The target was 60S ribosomal protein L27 from Pentapetalae, a component of the large ribosomal subunit. Its site combined hydrophobic strand and loop residues with many lysines and arginines, and included the C-terminal phenylalanine.

Target sequence: MVKFLKQNKAVILLQGRYAGKKAVIIRSFDDGNRERPYGHCLVAGLKKYPSKLIRKDSAKKTAKKSRVKCFIKVVNYQHLMPTRYTLDVDLKEVATLEALSSKDKKVAALKEAKAKLEERFKTGKNRWFFTKLRF

Starting antibody Fv: VH: QVQLVQSGAEVKKPGASVKVSCKASGYKFDVEIMHWVRQAPGQGLEWIGYIIIYNGFSYYNQKFKNRVTMTRDTSTSTAYMELSRLRSEDTAVYYCARFVISDDEDKPSKFIWGQGTTLTVSS VL: DIQMTQSPSSLSASVGDRVTITCKASQSFSDDGNYTLNWYQQKPGKAPKLLIYAASNLESGVPSRFSGSGSGTDFTLTISPVQAEDFATYYCQQNQGFTLTFGAGTKLELK

The two are predicted to dock like this:
């Protein structure tokens, strides 16, 4: 029932503002809750993707190319497609339901998630996740 | 490699139903989206909807939502599209098309199309 | 929903000509580029064949005489020079996420 929708699974959003974007599952709520009585998950994903890095680029240019924009969102299971990929960036203390409760907390969470994702991209790991999906 | 082989041509009377099959091979048929598209004689291409393979949920073009049902059987790697209450204007070639997520980071994702299934609806 | 207006509906050309086909979206695609435009060629009795993906990228095995350009609402497919095998119907196709929309098509005919 839920084996495809575990923490650290990379998913593609199918509906809404971020349709076609890659995200990672932070936490799953298979039974739902009072507010959302359906299977749903908290995801963090890429709104804008980084550029390909070149070894001869300066440190300044490399940092600029490594920038991303991210989002944190609650997503219905029916609005996502799991992939075989995983992303093990530790975002569970950053991307929380509490962080979404106010504008200030959300801005702070997005800033920290952005930093963690940019550091992962610079390692060269998880190249599929940081590559824009091509239709 | 990756192939989609559809069921054979159908002839139906108005009011009947048709169920077109699309058998996939050359990849793991477990999670991805299968689209259905049709083309009436002398007309353009028309999107019918898609099914999400891993959970069976479907999203239909509003035009068809009351008459179409999409299903899949992962044990036989086969997707199905059923269209009910057929009319003469449903005469068309019906295609399945799969969005393939590339396994190679350097290759783009792309659509793979079935060969088409001709449906004729006539009295 | 975004509607795609494709023009012209038909076009006559000779081998060697330069041909331009346009596709116009009713609204600009959403931010961050997850909406893409593809170009397909279709010959009678055959499934559509992808030529151009993501507005300007040539599909593997497609001759370089095909090119695509454009962004926002206005997109073009250019064939230069037209060859005998290029007489066919051409469709633009837009993805809005995983919802597909096709243009009405452009029939390219031998003059």
């Amino acid at each position: 029932m839920v084996k495809f929708l575990k923490q650290n699974k990379a998913v593609i959003l199918l509906q809404g503002r971020y349709a076609g974007k890659k995200a990672v599952i932070i936490r799953s709520f298979d039974d739902g809750n009072r507010e959302r009585p359906y299977g749903h998950c908290l995801v963090a994903g890429l709104k804008k993707y980084p550029s390909k890095l070149i070894r001869k680029d300066s440190a300044k240019k490399t940092a600029k190319k490594s920038r991303v924009k991210c989002f944190i969102k609650v997503v219905n299971y029916q609005h996502l497609m799991p992939t075989r990929y995983t992303l093990d960036v530790d975002l569970k203390e950053v991307a929380t339901l509490e962080a979404l409760s106010s504008k200030d907390k959300k801005v702070a969470a997005l800033k920290e998630a952005k930093a963690k994702l940019e550091e992962r991209f610079k390692t060269g790991k998880n190249r599929w996740f940081f590559t824009k999906l091509r239709f | 490699q990756v192939q989609l082989v559809q069921s054979g041509a159908e002839v139906k009377k108005p009011g009947a139903s048709v169920k077109v099959s699309c058998k996939a091979s050359g990849y793991k048929f477990d999670v991805e989206i299968m689209h259905w598209v049709r083309q009436a004689p002398g007309q353009g291409l028309e999107w019918i909807g898609y099914i999400i393979i891993y959970n069976g949920f479907s999203y239909y073009n509003q035009k068809f939502k009351n008459r179409v049902t999409m299903t899949r059987d992962t044990s036989t790697s086969t997707a199905y599209m059923e269209l009910s209450r057929l009319r003469s204007e449903d005469t068309a070639v019906y295609y399945c098309a799969r969005f393939v997520i590339s396994d190679d980071e350097d290759k783009p994702s792309k659509f793979i199309w079935g060969q088409g299934t001709t449906l004729t609806v006539s009295s | 929903d975004i509607q795609m207006t494709q023009s012209p509906s038909s076009l006559s050309a000779s081998v060697g000509d330069r041909v331009t086909i346009t596709c116009k979206a009713s609204q600009s695609f959403s931010d961050d580029g997850n909406y893409t435009l593809n170009w397909y060629q279709q010959k009678p009795g055959k499934a559509p064949k992808l030529l151009i993906y993501a507005a300007s990228n040539l599909e593997s095995g497609v001759p370089s005489r095909f090119s695509g350009s454009g962004s926002g609402t206005d997109f073009t497919l250019t064939i230069s020079p037209v060859q005998a095998e290029d007489f066919a119907t051409y469709y633009c196709q837009q993805n809005q996420g995983f919802t597909l929309t096709f243009g009405a098509g452009t029939k390219l005919e031998l003059k």

Nothing was measured at the bench: the structures and all changes in binding were model predictions. Residues were numbered sequentially along each chain, without an antibody numbering scheme.

## Mutant 1

Heavy-chain S109D replaced a CDR-H3 serine that only grazed target Leu133, Arg134 and Phe135. Computed binding went up sharply, and the mutant became the parent.

Asp109 hydrogen-bonded to target Trp128 and, through its backbone, to Arg134. Heavy-chain Val31, Phe99 and Ile101 also gained contacts along target Met81 to Thr83. A carboxylate probably suited these basic surroundings and helped seat the loop.

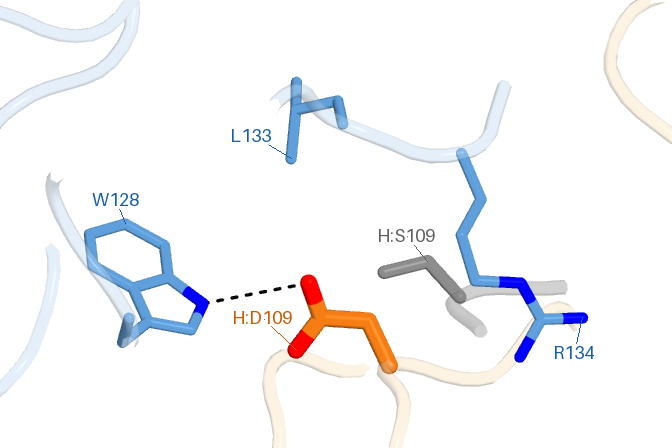
Heavy-chain S109D, with the old side chain in gray, the new one in orange, and target Trp128, Leu133 and Arg134 in blue. Throughout, dashed lines are the polar contacts of just the one model drawn; a bond that most other predictions lack is treated as absent in the text.

## Mutant 2

Heavy-chain F99R/S102R was combined with light-chain N95R. Phe99 had rested against target Met81, Leu133 and Phe135, the Ser102 backbone had hydrogen-bonded to target Tyr85, and Asn95 to the backbone of target Phe135. The calculation strongly disfavored this mutant.

No reliable pose emerged, so new contacts could not be assigned. Adding arginines against a basic target, one at a hydrophobic patch, was a plausible cause.

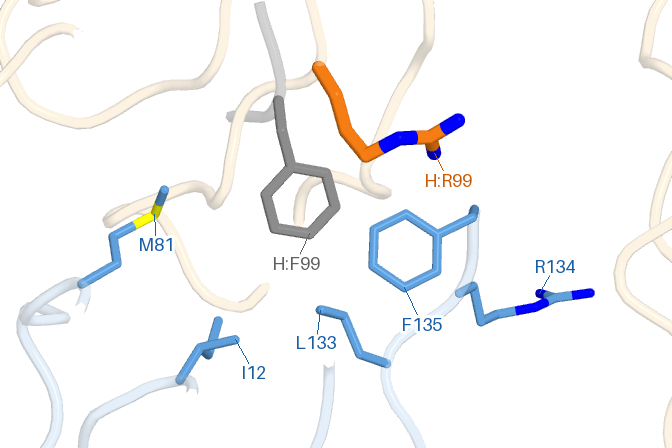
Heavy-chain F99R with target Met81, Leu133 and Phe135.

## Mutant 3

Heavy-chain E32A came with light-chain G33E/T36E. Glu32 had touched target Met81 and formed a salt bridge with Arg84. Gly33 had skimmed target Arg17, Ala19 and Lys21, while Thr36 had contacted target Phe135 and hydrogen-bonded to its backbone. Computed binding went down, and the parent was kept.

Glu36 preserved those interactions and added a salt bridge to target Lys132, but Ala32 and Glu33 made little contact. Heavy-chain Asp30 and Val31 also left target Phe4. The looser CDR-H1 may have outweighed the new ion pair.

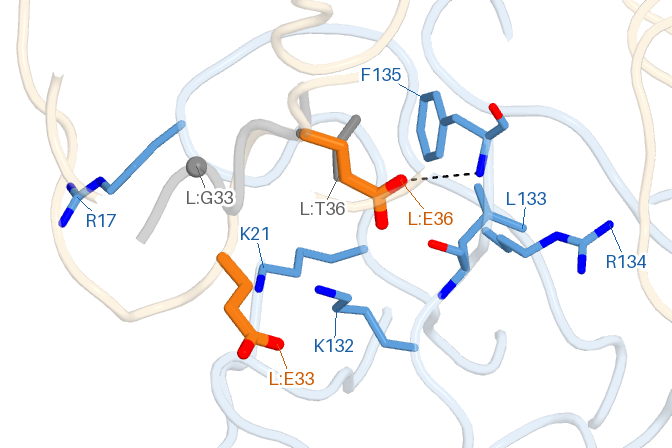
Light-chain G33E/T36E with target Lys21, Lys132 and Phe135.

## Mutant 4

The substitutions were heavy-chain V31L/D103E and light-chain S30D. Val31 had lain against target Phe4 and Pro82, Asp103 had scarcely reached target Arg84 and Tyr85, and Ser30 had no lasting contact. By the model, the mutant was more likely to bind, and it became the parent.

Leu31 extended its contacts to target Thr83 and Arg84, and Glu103 formed a salt bridge with that arginine. Light-chain Asp30 remained free. The extra reach of the heavy-chain side chains probably helped, though neither was tested alone.

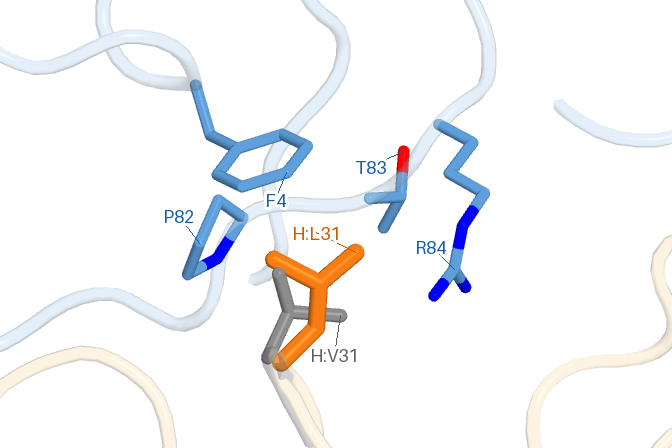
Heavy-chain V31L with target Phe4, Pro82, Thr83 and Arg84.

## Mutant 5

Heavy-chain E105P replaced a CDR-H3 glutamate that had hydrogen-bonded with target Tyr85, Arg127 and Trp128 and formed a salt bridge with Arg127. The calculation disfavored the substitution, and the parent stood.

Pro105 still lay against target Arg127 and Trp128, and its backbone bonded to Arg134, but the glutamate's polar interactions were gone. The light chain also lost contacts with target Arg134 and Phe135. In this parent, proline's packing apparently did not repay those losses.

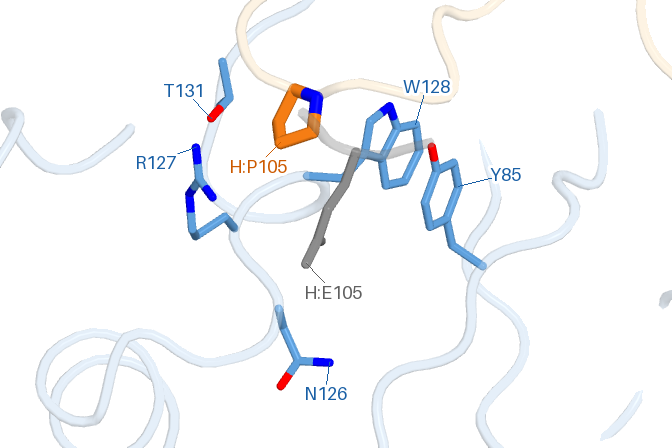
Heavy-chain E105P with target Tyr85, Arg127, Trp128 and Thr131.

## Mutant 6

Heavy-chain E32A/I52A/E105P/F111M spanned all three heavy-chain CDRs. Glu32 had touched target Met81, Ile52 target Leu14, and Phe111 target Phe135, while Glu105 had held its polar network. Computed binding rose, and all four substitutions passed into the new parent.

Ala52 and Met111 kept their predecessors' partners, Ala32 only brushed target Met81, and Pro105 sat against target Arg127 and Trp128. Heavy-chain Leu31 left target Phe4 and, with heavy-chain Tyr54, gained contact with Met81. Heavy-chain Tyr50 bonded to the backbone of target Leu14.

E105P had been disfavored alone and E32A in another combination, so context seemed to matter. Smaller or more flexible side chains may have let the loops settle differently, but no single substitution could be credited.

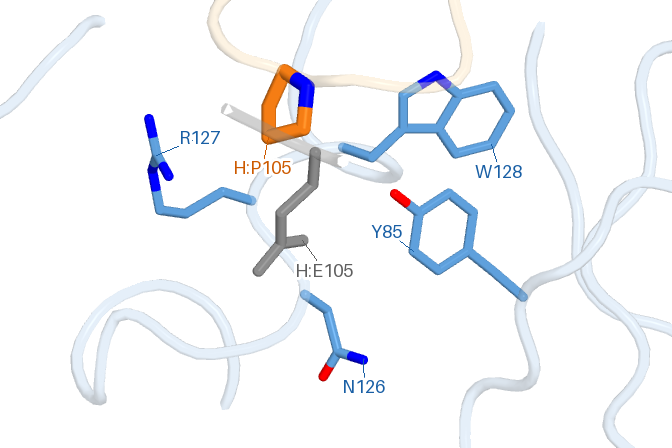
Heavy-chain E105P with target Tyr85, Asn126, Arg127 and Trp128.

## Mutant 7

Light-chain Y53I changed a framework tyrosine that had contacted target Arg134 and Phe135 and hydrogen-bonded to the arginine. Computed binding held about level, and the parent was retained.

Ile53 kept only the contact with target Phe135, suggesting that the tyrosine's hydrogen bond was dispensable.

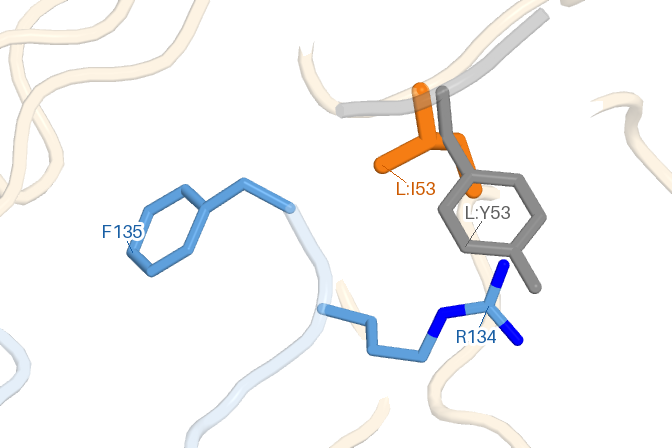
Light-chain Y53I with target Arg134 and Phe135.

## Mutant 8

Heavy-chain Y50M accompanied light-chain Y53Q/N95I. Tyr50 had bonded to the backbone of target Leu14, Tyr53 had engaged target Arg134 and Phe135, and Asn95 had touched that phenylalanine. The calculation showed no real preference, so the parent stayed.

Met50 made no stable contact, Gln53 hydrogen-bonded to the backbone of target Phe135, and Ile95 lay against the same residue. Small gains and losses across the interface may have cancelled.

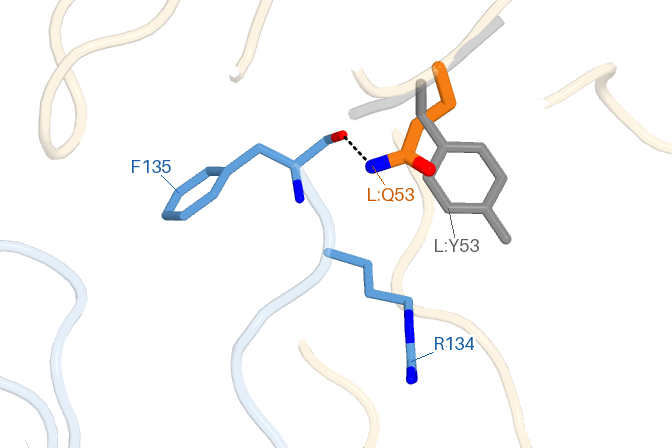
Light-chain Y53Q with target Arg134 and Phe135.

## Mutant 9

Heavy-chain Y50N/F99L/E103Q was joined by light-chain D32Y. Tyr50 had bonded to target Leu14, Phe99 had covered target Leu133 and Phe135, and Glu103 had run along target Thr83 to Tyr85. Asp32 had formed salt bridges with target Arg17 and Lys47. By the model, the mutant was about as likely to bind as the parent, and it was not adopted.

Asn50 lost contact, and Leu99 kept only target Phe135. Gln103 preserved the hydrogen bonds to target Arg84 and Tyr85, which suggested that charge was not essential there. Tyr32 lay against target Lys47, Lys48 and Lys69, perhaps replacing ion pairs with packing.

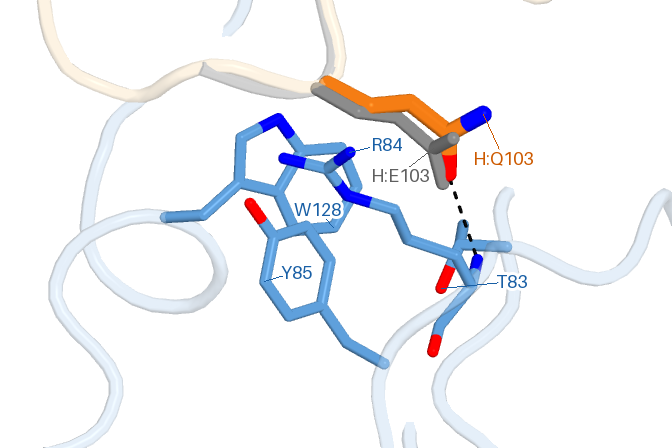
Heavy-chain E103Q with target Thr83, Arg84 and Tyr85.

## Mutant 10

Light-chain D30N removed the charge from a CDR-L1 residue with no persistent target partner. Computed binding was essentially unchanged, and the parent remained.

Asn30 found no partner either, which probably explained the indifference.

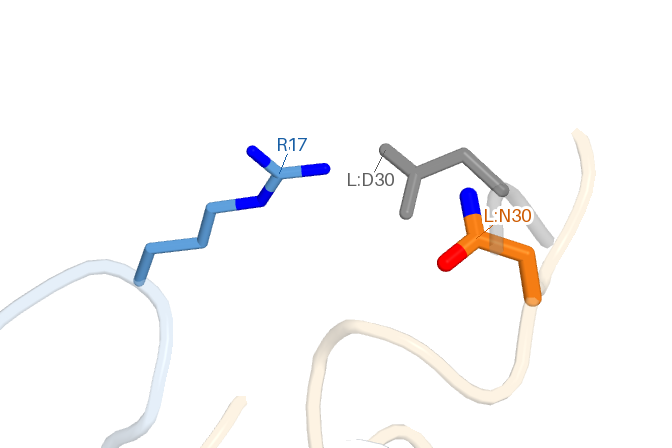
Light-chain D30N with target Arg17.

## Mutant 11

Heavy-chain L31D/M111F was paired with light-chain N95Q. Leu31 had nestled against target Ile12 and Met81, while Met111 and Asn95 had both touched target Phe135. The model rated this mutant less likely to bind, and it was dropped.

Gln95 kept its contact, but neither Asp31 nor Phe111 held the target steadily, and heavy-chain Glu103 lost interactions with target Thr83 and Arg84. A carboxylate is costly to bury against hydrophobic side chains, making L31D a likely contributor, though it was not isolated.

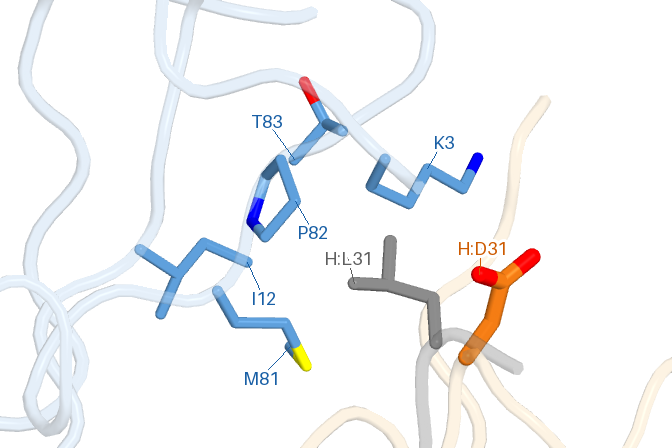
Heavy-chain L31D with target Ile12, Met81 and Pro82.

## Mutant 12

This mutant carried heavy-chain F57Y and light-chain D31E/G33D. Phe57 had contacted target Leu14, Gln15 and His79, Asp31 had formed a salt bridge with target Lys48, and Gly33 had grazed target Lys21. It was neither favored nor disfavored by the calculation, and the parent was kept.

Tyr57 retained the ring's contacts. Glu31 disengaged, while Asp33 reached target Lys48 and formed a salt bridge with Lys132. CDR-L1 seemed to have traded one acidic anchor for another.

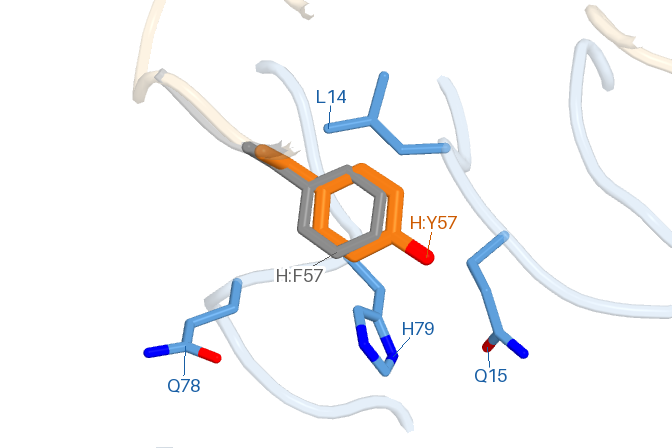
Heavy-chain F57Y with target Leu14, Gln15 and His79.

## Mutant 13

Heavy-chain L31D/M111F was tried with light-chain N34D. Leu31 had touched target Ile12 and Met81, and Met111 target Phe135. Asn34 had bonded to the backbone of target Ala19 and leaned on Lys21. Computed binding fell, leaving the parent in place.

Asp31 hardly reached target Met81, and Asp34 switched to a salt bridge with target Lys132. Phe111 kept its contact this time, so lost hydrophobic packing at heavy-chain position 31 better explained both this result and mutant 11, although M111F could not be excluded.

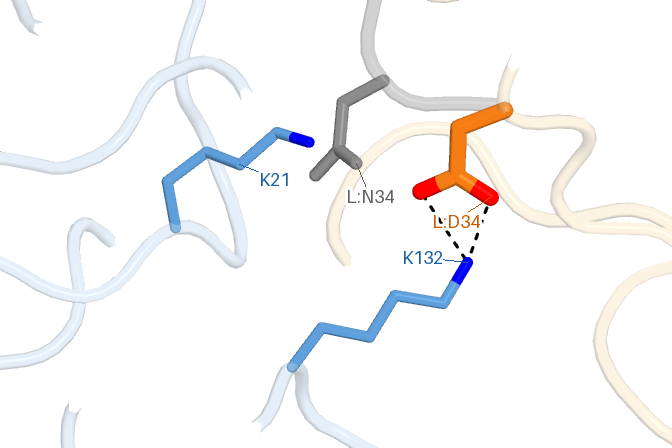
Light-chain N34D with target Lys21 and Lys132, the parent overlaid on the new pose.

## Mutant 14

Heavy-chain L31I exchanged the leucine beside target Ile12 and Met81 for its isomer. The calculation rated the two about equally, and leucine stayed.

Ile31 contacted target Met81 and Thr83. Set beside the aspartate mutants, this suggested that hydrophobic character mattered more than exact branching.

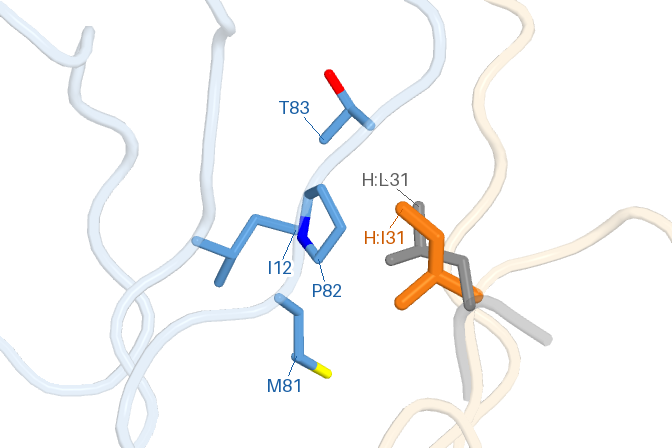
Heavy-chain L31I with target Ile12, Met81 and Thr83.

## Mutant 15

Heavy-chain D109L/M111Y was combined with light-chain G33E/N34I. Asp109 had hydrogen-bonded to the backbone of target Arg134, and Met111 had touched target Phe135. Gly33 and Asn34 had sat by target Lys21, with the asparagine bonded to target Ala19. Computed binding dropped steeply, and the mutant was discarded.

Leu109 still touched target Arg134 but could not supply the hydrogen bond, and Ile34 only skimmed target Lys132. Tyr111 kept its contact, and Glu33 gained salt bridges to target Lys21 and Lys132. Given mutant 1, losing Asp109 was the likeliest cause, although the other substitutions may have contributed.

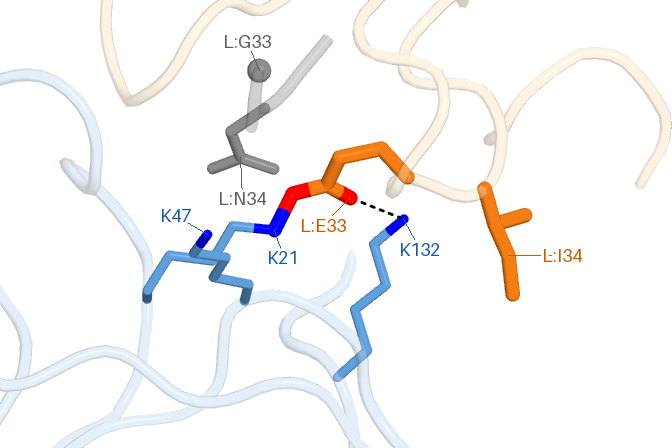
Light-chain G33E/N34I with target Lys21, Lys47 and Lys132, the parent overlaid on the new pose.

## Mutant 16

Heavy-chain Y59L came with light-chain D32Y/N34W. Tyr59 had touched target Gln15, Asp32 had paired with target Arg17 and Lys47, and Asn34 had engaged target Ala19 and Lys21. Computed binding hardly moved, and the parent was retained.

Leu59 lost contact, Tyr32 lay against target Lys47, Lys48 and Lys69, and Trp34 met target Lys132. Aromatic rings can lie along lysine's hydrocarbon stem, which may have offset the lost polar interactions.

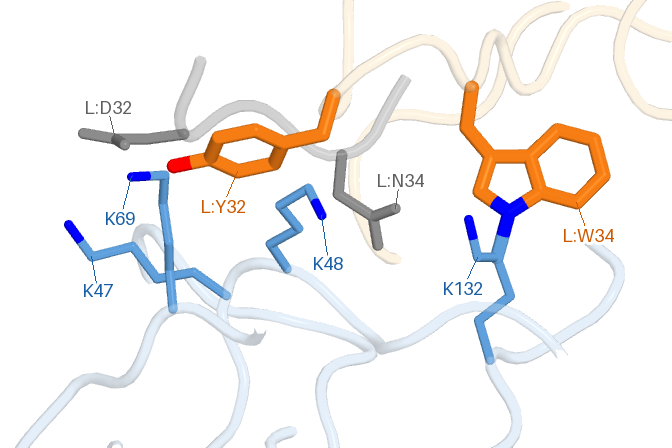
Light-chain D32Y/N34W with target Lys47, Lys48, Lys69 and Lys132, the parent overlaid on the new pose.

## Resulting design

Mutant 6 was the best overall, with computed binding far above the start. It carried heavy-chain V31L/E32A/I52A/D103E/E105P/S109D/F111M and light-chain S30D.

Final sequence: VH: QVQLVQSGAEVKKPGASVKVSCKASGYKFDLAIMHWVRQAPGQGLEWIGYIAIYNGFSYYNQKFKNRVTMTRDTSTSTAYMELSRLRSEDTAVYYCARFVISEDPDKPDKMIWGQGTTLTVSS VL: DIQMTQSPSSLSASVGDRVTITCKASQSFDDDGNYTLNWYQQKPGKAPKLLIYAASNLESGVPSRFSGSGSGTDFTLTISPVQAEDFATYYCQQNQGFTLTFGAGTKLELK

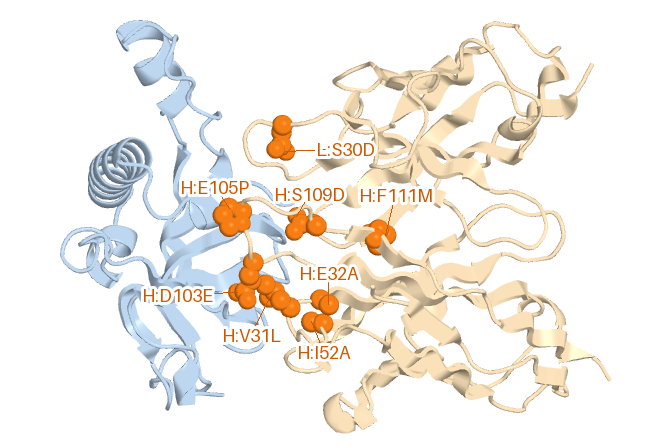
The whole final complex, with the target in pale blue, the binder in pale orange, and side chains that differ from the start as orange spheres.

## What the target wanted

The predictions most clearly favored aspartate at heavy-chain 109, hydrogen-bonding beside target Arg134. They also favored an aliphatic residue, leucine or isoleucine, at heavy-chain 31 against target Met81. Glutamate or glutamine suited heavy-chain 103 along target Thr83 to Tyr85, and phenylalanine or leucine suited heavy-chain 99 against target Phe135. Heavy-chain Met111 and Pro105 were favored only as a set with heavy-chain Ala32 and Ala52.

Light-chain CDR-L1 accepted acidic or aromatic side chains facing the target's lysines, but new salt bridges there did not ensure higher computed binding. Heavy-chain 50, 57 and 59 and light-chain 30 and 53 tolerated the substitutions tried.

The predictions disfavored heavy-chain E105P alone, as well as combinations that put arginines at this basic site, placed aspartate at heavy-chain 31, or replaced heavy-chain Asp109 with leucine.